# Side-chain recognition between a nanobody and an alpha/beta hydrolase

Target, an alpha/beta hydrolase sequence from Clostridium estertheticum: MVYDPAIEIKKLTIPLLIIQGTTDLQVNVDDATVLKNSNPDAVLKIIDGMNHVLKDAPIEQEKNLKTYGNPKLPLSSMFKESLINFMKDTFKL

Starting binder, a nanobody (VHH): QVQLVESGGGSVQPGGSLRLSCVVSGYWSSIDVVGWFRQVPGKGLEWVSGIDTSGGDAYYADSVKGRFTISQDNAKNTVYLQMNSLKPEDTAMYYCAAVRVNRRTGYLDLYWGKGTQVTVSS

Folding the sequences together gives this model.
């Protein structure tokens, strides 16, 4: 039996999506802008208040870094809303 | 490397219930969101529900809110979709999908399962 795990009907052309938070301590918005400019077909989404691990966190380093190891914290609500809207727009046919 | 396997589909009468499962192998700890989509032949994909793997927040399309419940068991790398009060309009191929944001680049990766059929008819 030959098993093919790929979804052949799922060869969807999805725009490249770049996600960048404004409180990310490792990668800043300027870095993401450079990446977008070198790949103009990509869509860049800037998420206010989101850090490097996709959590809502202030820019202050101590409070920000505390979120890195806490799996109970939810993902940024703005990220989740942006993702859902992106998926709906991409697949609305 | 990420693989998603759906199960739990089948045939039921209107008003019936089914529970779908999506087992995610490979990179579970890096998956940010798992969701369900459905497709009726000849139509596009419709988003049904999603859950973040951190914190467990659940989201629903208006068409299923109140009837469907998404949940997860992180120990089993599994996401469930409990479907109650099923209607003929819920007949579709159901696909689970997993989303990972690459922390180094910010690019979003999307992975799909092969689907499981749900049929609601008299």
């Amino acid at each position: 039996m030959v098993y093919d795990p790929a979804i052949e009907i799922k060869k969807l052309t999805i725009p490249l999506l770049i996600i960048q938070g404004t409180t990310d301590l490792q990668v800043n918005v300027d870095d993401a802008t450079v990446l977008k400019n070198s790949n103009p077909d990509a869509v860049l989404k800037i998420i206010d208040g989101m850090n490097h691990v996709l959590k809502d966190a202030p820019i202050e380093q101590e409070k920000n870094l505390k979120t890195y190891g806490n799996p109970k914290l939810p993902l940024s609500s703005m990220f989740k809303e942006s993702l859902i809207n992106f998926m709906k727009d991409t697949f609305k046919l | 490397q990420v693989q998603l396997v759906e199960s739990g589909g089948g045939s039921v009468q209107p008003g019936g219930s089914l529970r779908l499962s999506c087992v995610v192998s490979g990179y579970w700890s890096s998956i940010d969101v798992v969701g369900w989509f459905r497709q009726v032949p000849g139509k596009g994909l419709e988003w049904v529900s999603g859950i973040d793997t951190s914190g467990g927040d659940a989201y629903y399309a208006d068409s299923v809110k109140g009837r469907f419940t998404i949940s997860q068991d992180n120990a089993k790398n599994t996401v469930y979709l409990q479907m109650n009060s099923l209607k003929p309009e819920d007949t579709a191929m159901y696909y689970c999908a997993a989303v990972r944001v690459n922390r180094r680049t910010g690019y979003l990766d999307l992975y799909w399962g092969k689907g499981t059929q749900v049929t609601v008819s008299s």

The site was largely hydrophobic. The binder's CDR3 ran alongside the target strand bearing L17 and I19, its framework covered the helical residues I84 and M87 and nearby F91, and its CDR2 met K80 and the loop from P71 to L75. Residues are numbered sequentially along each chain, without an antibody numbering scheme.

All structures and binding effects here were computed and would need confirmation by experiment. Each variant was made from, and compared with, the best design up to that point, called the template.

1. The first variant changed D to W at position 32, in CDR1, and L to I at position 108, in CDR3. D32 had rested against target L54, while L108 had packed on target L17 and shared a backbone hydrogen bond with it. The variant was predicted to bind far less avidly than the template. No reliable pose emerged, and the pair alone could not show which edit was responsible.

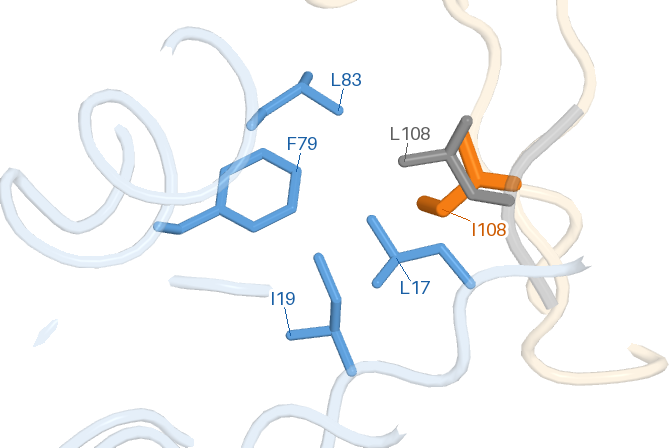
The L to I edit at position 108 is shown near target L17 and I19, with the old side chain gray, the new one orange and target residues blue. Throughout, dashed lines are the polar contacts of just the one model drawn; the text counts only contacts that most of the models share.

2. Three CDR2 edits came together: D to L at position 52, S to N at position 54 and Y to L at position 59. D52 had bound the target's L75 backbone and formed a salt bridge with K80, S54 had hydrogen-bonded to target K55, P71 and L73, and Y59 had packed on target K80 and I84. Swapping these in gave a weaker predicted binder. Its placement was uncertain, perhaps because so much of the polar network was disturbed at once.

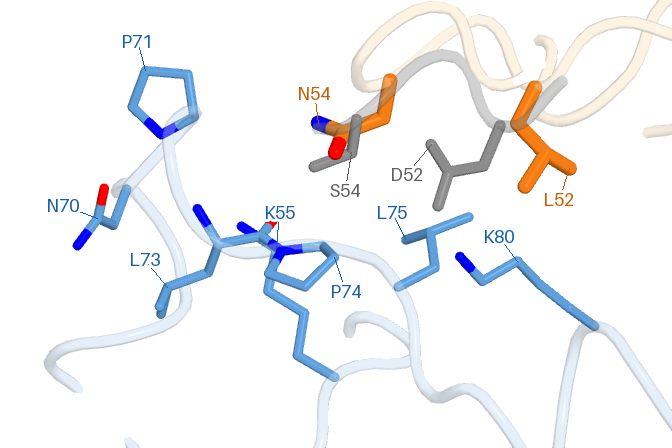
The edits S to N at position 54 and D to L at position 52 are shown near target P71, L75 and K80.

3. This variant changed G to V at position 55, in CDR2, and R to I at position 103, in CDR3. G55 had made a backbone hydrogen bond with target P71, and R103 had lain across target H52, V53 and L54, bonding to the H52 backbone. Computed engagement was greatly reduced, with no dependable pose. Isoleucine cannot donate arginine's side-chain hydrogen bonds, and valine restricts the backbone more than glycine, so either might have contributed.

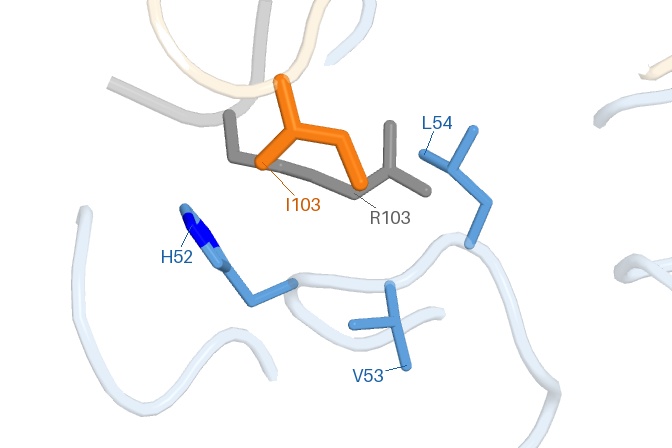
The R to I edit at position 103 is shown beside target H52, V53 and L54.

4. The edits were S to D at position 54 and G to W at position 55, both residues that had hydrogen-bonded to the target loop around P71. The pair was classed as lowering predicted affinity. No convincing complex was modelled. Aspartate cannot replace serine as a donor to backbone carbonyls, and tryptophan may have crowded this close approach.

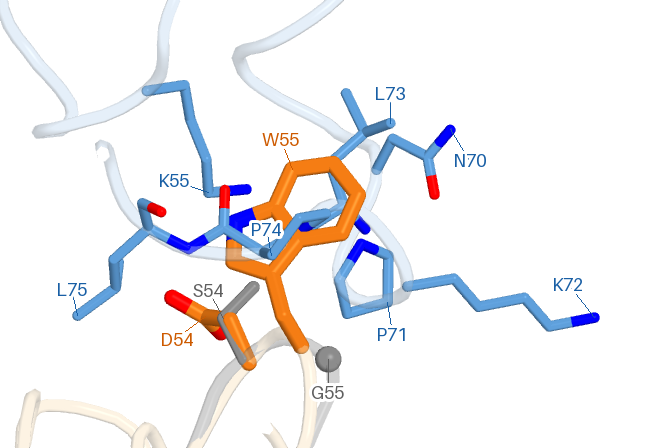
The edits S to D at position 54 and G to W at position 55 are laid onto the template's pose near target P71 and L73.

5. This variant changed D to G at position 32, G to F at position 106 and L to V at position 108. D32 had touched target L54, while G106 and L108 had paired with the target backbone at I19 and L17. In a word, predicted binding was worse. The pose was unresolved, so the three effects could not be separated.

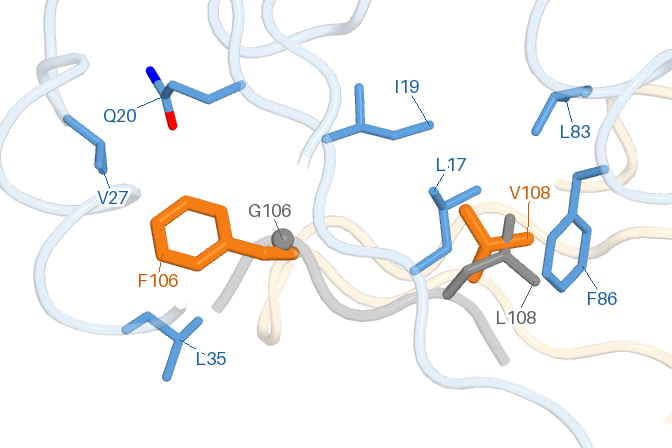
The edits G to F at position 106 and L to V at position 108 are shown near target L17, I19 and V27.

6. L to I at position 108 was now made alone, at the residue packed against target L17. It came out ahead in predicted binding and became the template. I108 kept the backbone bond and the packing on L17, and added target I19. Binder W112 gained target M87, although a few contacts lapsed elsewhere. A beta-branched side chain favors an extended backbone, which plausibly suited this strand pairing. The result also pointed to the tryptophan as the liability in variant 1.

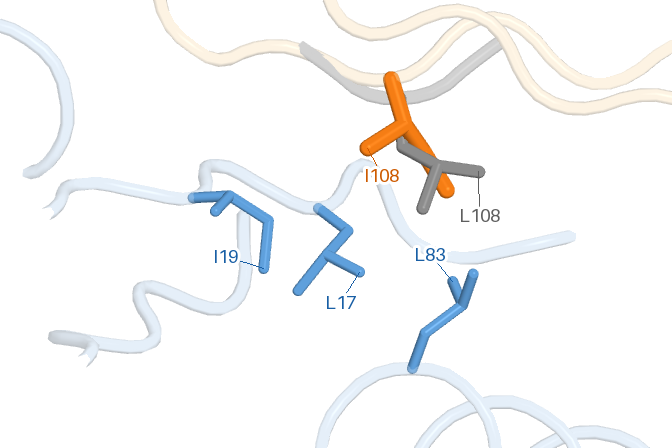
The L to I edit at position 108 is shown with target L17, I19 and L83.

7. The single edit was D to M at position 32, beside target L54. The variant was expected to bind much less avidly than the template. It had no trustworthy pose, even though methionine would seem a natural partner for leucine. The aspartate's one contact did not explain this; it may have helped shape the binder's own loop.

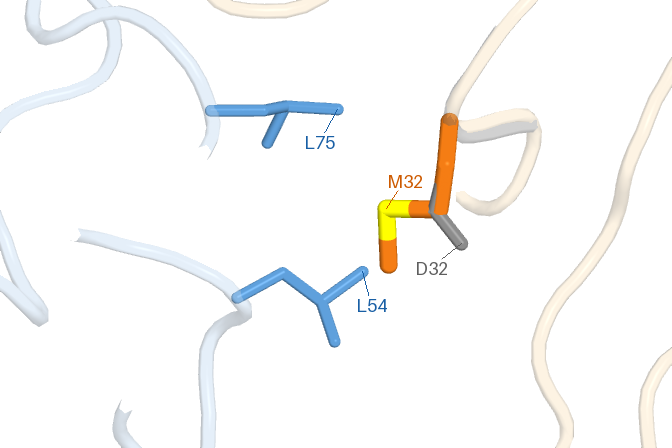
The D to M edit at position 32 is laid onto the template's pose near target L54 and L75.

8. Two CDR3 edits changed G to Y at position 106 and L to V at position 110. G106 had bonded to the backbone of target I19, and L110 had packed on target M87. Together they produced a much weaker predicted binder. Y106 kept the backbone bond and reached target V27, but V110 only grazed M87. Valine was possibly too short for that hydrophobic patch, though the tyrosine could not be cleared.

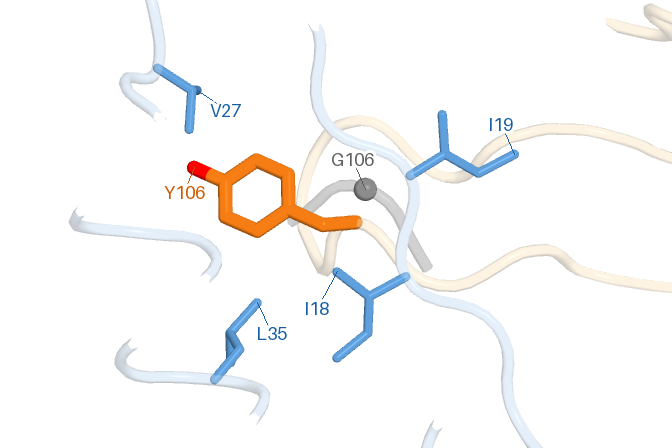
The G to Y edit at position 106 is shown near target I19 and V27.

9. This variant changed D to L at position 52 and L to F at position 110, where the old residues had held target L75 and K80, and target M87, respectively. Modelled engagement fell relative to the template. L52 still touched K80 but lost the salt bridge and the hydrogen bond to L75, while F110 traded M87 for target I14, F86 and F91. The extra hydrophobic contact apparently did not repay the lost polar bonds.

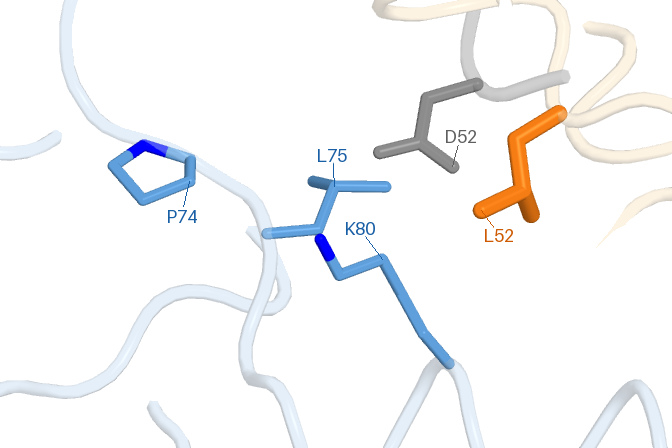
The D to L edit at position 52 is shown with target P74, L75 and K80.

10. The edits were D to E at position 52 and Y to I at position 107, in CDR3. D52 had bonded to target L75 and K80, and Y107 had covered target L16, I18 and L35 and hydrogen-bonded to N39. The pair ranked as enhancing predicted affinity, and both edits entered the template. E52 preserved both polar bonds and added packing on target P74. I107 retained only L35, and binder G55 lost its bond to target P71. The longer acid may have fitted better, but neither edit was tested alone.

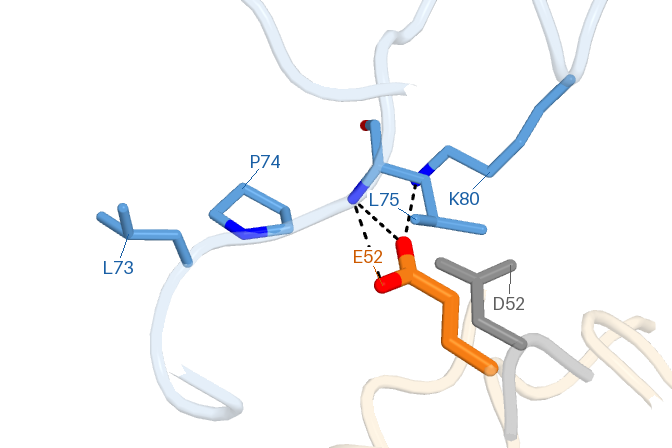
The D to E edit at position 52 is shown with target P74, L75 and K80.

11. This variant changed D to Y at position 32, D to E at position 57 and T to F at position 105. D32 had packed on target L54, whereas D57 in CDR2 had only brushed target P74, and T105 in CDR3 had skimmed target I18 and L35. The prediction was, in short, far worse. No secure pose was found. Losing D32 could have sufficed, as in variant 7, leaving the other edits unjudged.

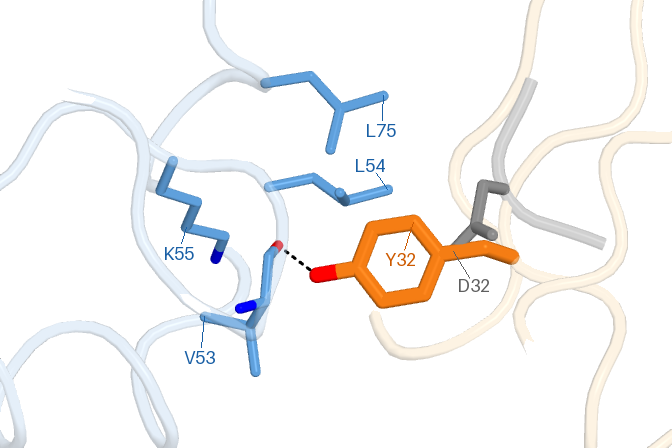
The D to Y edit at position 32 is shown near target L54 and L75.

12. The lone edit was L to M at position 110, which in this template packed on target M87 and F91. It counted as a loss for predicted binding. M110 kept M87 and reached target F86 but let go of F91. A flexible, unbranched chain may have filled this patch less snugly than leucine.

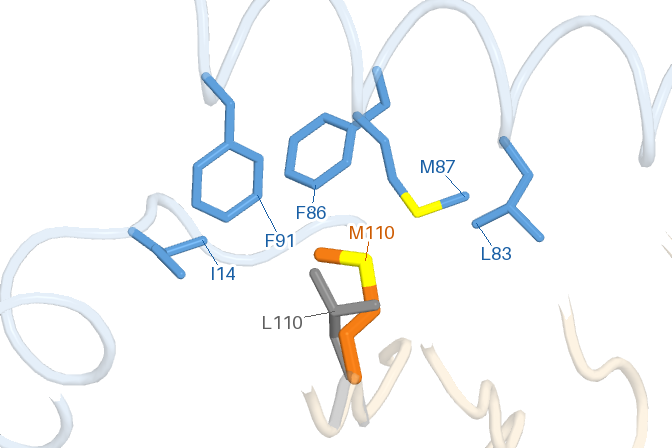
The L to M edit at position 110 is shown among target F86, M87 and F91.

13. The edits were D to F at position 32 and Y to N at position 59, whose old side chains had lain against target L54 and K80, respectively. This binder was predicted to hold the target far less avidly. Its pose was indeterminate, as with each earlier replacement of D32, although the loss of the tyrosine's broad ring might also have mattered.

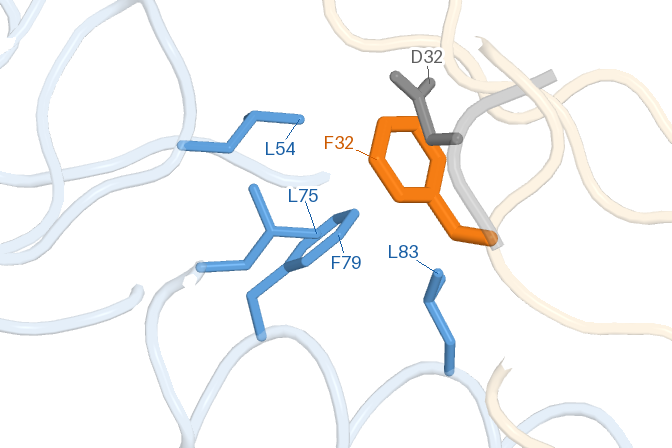
The D to F edit at position 32 is shown near target L54, L75 and F79.

14. This variant changed V to I at position 33, in CDR1, G to R at position 106 and L to I at position 110. V33 had hardly reached target L75 and F79, G106 had offered a backbone bond to target I19, and L110 had packed on target M87 and F91. With these swaps the predicted binding became much stronger, and all three passed into the template. The pose shifted. I33 packed on target L75, F79 and K80, and I110 added target F86. R106 kept its backbone bond, formed a salt bridge with target D24, packed on V27 and H52, and hydrogen-bonded to the backbone and side chain of H52. Binder L45 and Y95 also gained target L93. Fuller hydrophobic packing and a new polar anchor probably worked together, though their shares were not isolated.

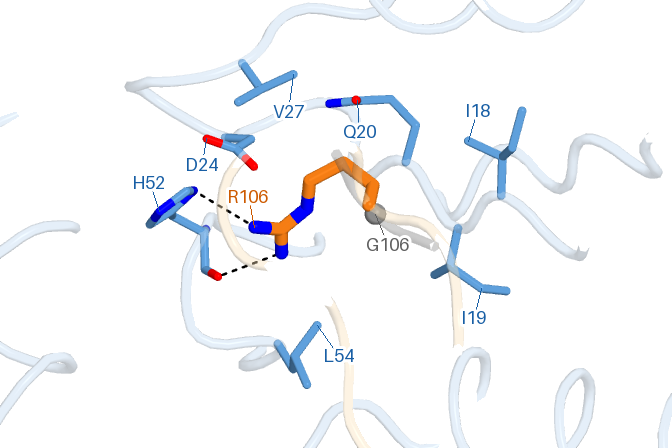
The G to R edit at position 106 is shown with target I19, D24, V27 and H52.

15. The single edit was I to Y at position 108, which had paired with the backbone of target L17 and packed on L17, I19 and F79. Computed engagement dropped sharply, and no credible pose remained. A space that accepted leucine and isoleucine was probably too confined for a rigid ring with a polar tip.

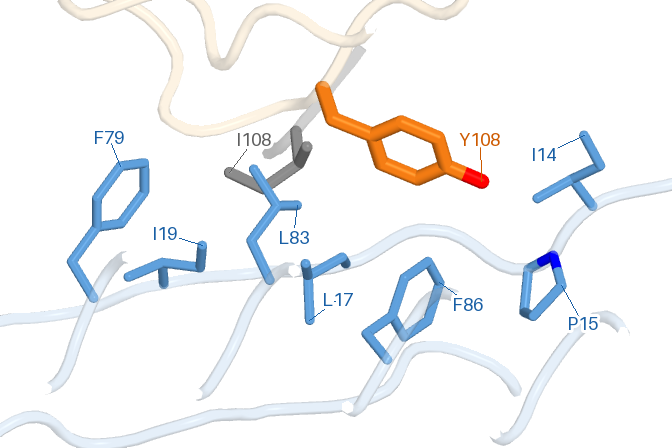
The I to Y edit at position 108 is shown among target L17, I19 and F79.

16. This variant changed I to A at position 33 and I to L at position 107. I33 had packed on target L75, F79 and K80, and I107 on target L16 and L35. The pair was classed as strongly reducing predicted affinity. In a shifted pose, A33 touched only target L83 and L107 only target L16, while binder D32 lost target L54. Thinner packing at both positions was a likely cause, which a new salt bridge from binder D57 to target K80 did not offset.

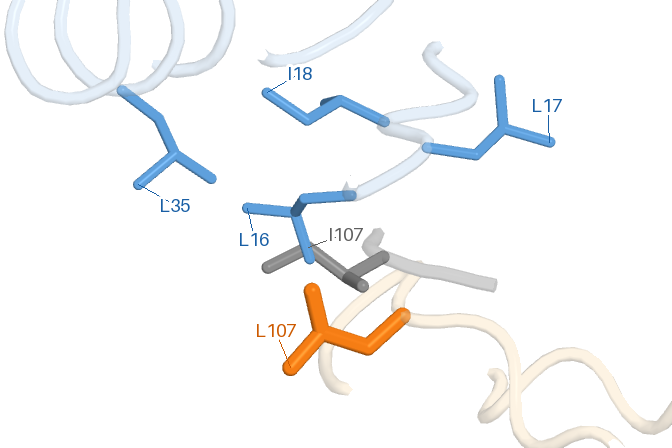
The I to L edit at position 107 is shown near target L16, I18 and L35.

17. The edits were I to P at position 33, S to N at position 54 and Y to L at position 59. I33 had contacted target L75, F79 and K80, S54 now lay only lightly against target P71, and Y59 packed on target K80. Predicted binding was, in a word, worse. N54 and L59 made much the same contacts as before, but P33 exchanged three partners for target L83, and binder D32 again lost target L54. Proline was thus the likeliest cause, perhaps through its short reach and constrained backbone.

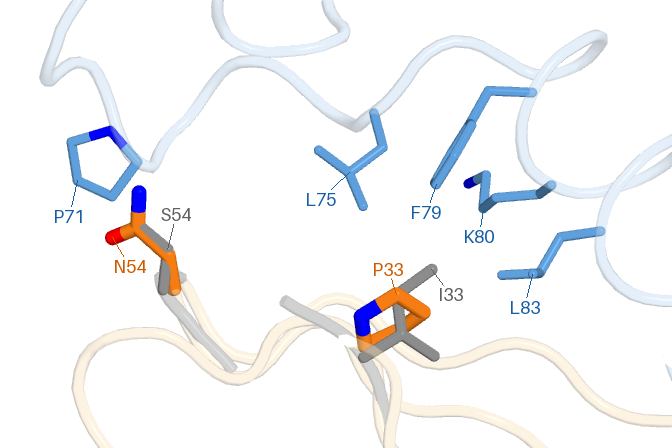
The edits I to P at position 33 and S to N at position 54 are shown near target P71, L75, F79 and L83.

The best design overall was variant 14, which carried I33, E52, R106, I107, I108 and I110. It had a confidently modelled interface and was predicted to bind far better than the starting nanobody.

Final sequence: QVQLVESGGGSVQPGGSLRLSCVVSGYWSSIDIVGWFRQVPGKGLEWVSGIETSGGDAYYADSVKGRFTISQDNAKNTVYLQMNSLKPEDTAMYYCAAVRVNRRTRIIDIYWGKGTQVTVSS

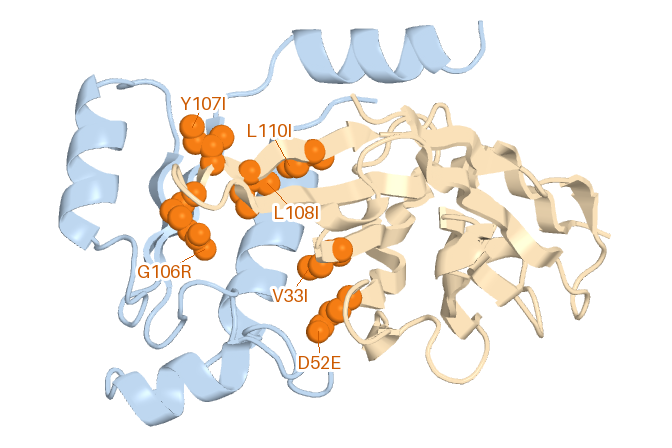
The final complex is shown with the target pale blue, the binder pale orange and the side chains that differ from the start as orange spheres.

The predictions favored a CDR3 paired with the target backbone at L17 and I19 through binder positions 108 and 106, supported by medium-sized, branched hydrophobic side chains. Isoleucine suited position 108, against target L17, I19 and F79, and was the only favorable edit tested alone. Isoleucine also featured at position 33 against target L75 and F79, at 107 against L16 and L35, and at 110 against F86, M87 and F91. The binder's framework residues F37, L45, W47, Y95 and W112 covered the remaining hydrophobic surface from target I84 to L93.

Around this core, the models preferred charged groups with specific partners: glutamate at binder position 52 for target K80 and the L75 backbone, and arginine at 106 for target D24 and H52. They also favored keeping binder D32, since every variant that replaced it lost a reliable pose. On the same computed evidence, tyrosine at binder position 108 and methionine at 110 were best avoided. Less certainly, because they came with other edits, so were leucine at 52, alanine or proline at 33, valine or phenylalanine at 110, aromatic rings at 106, and replacements for G55 or R103.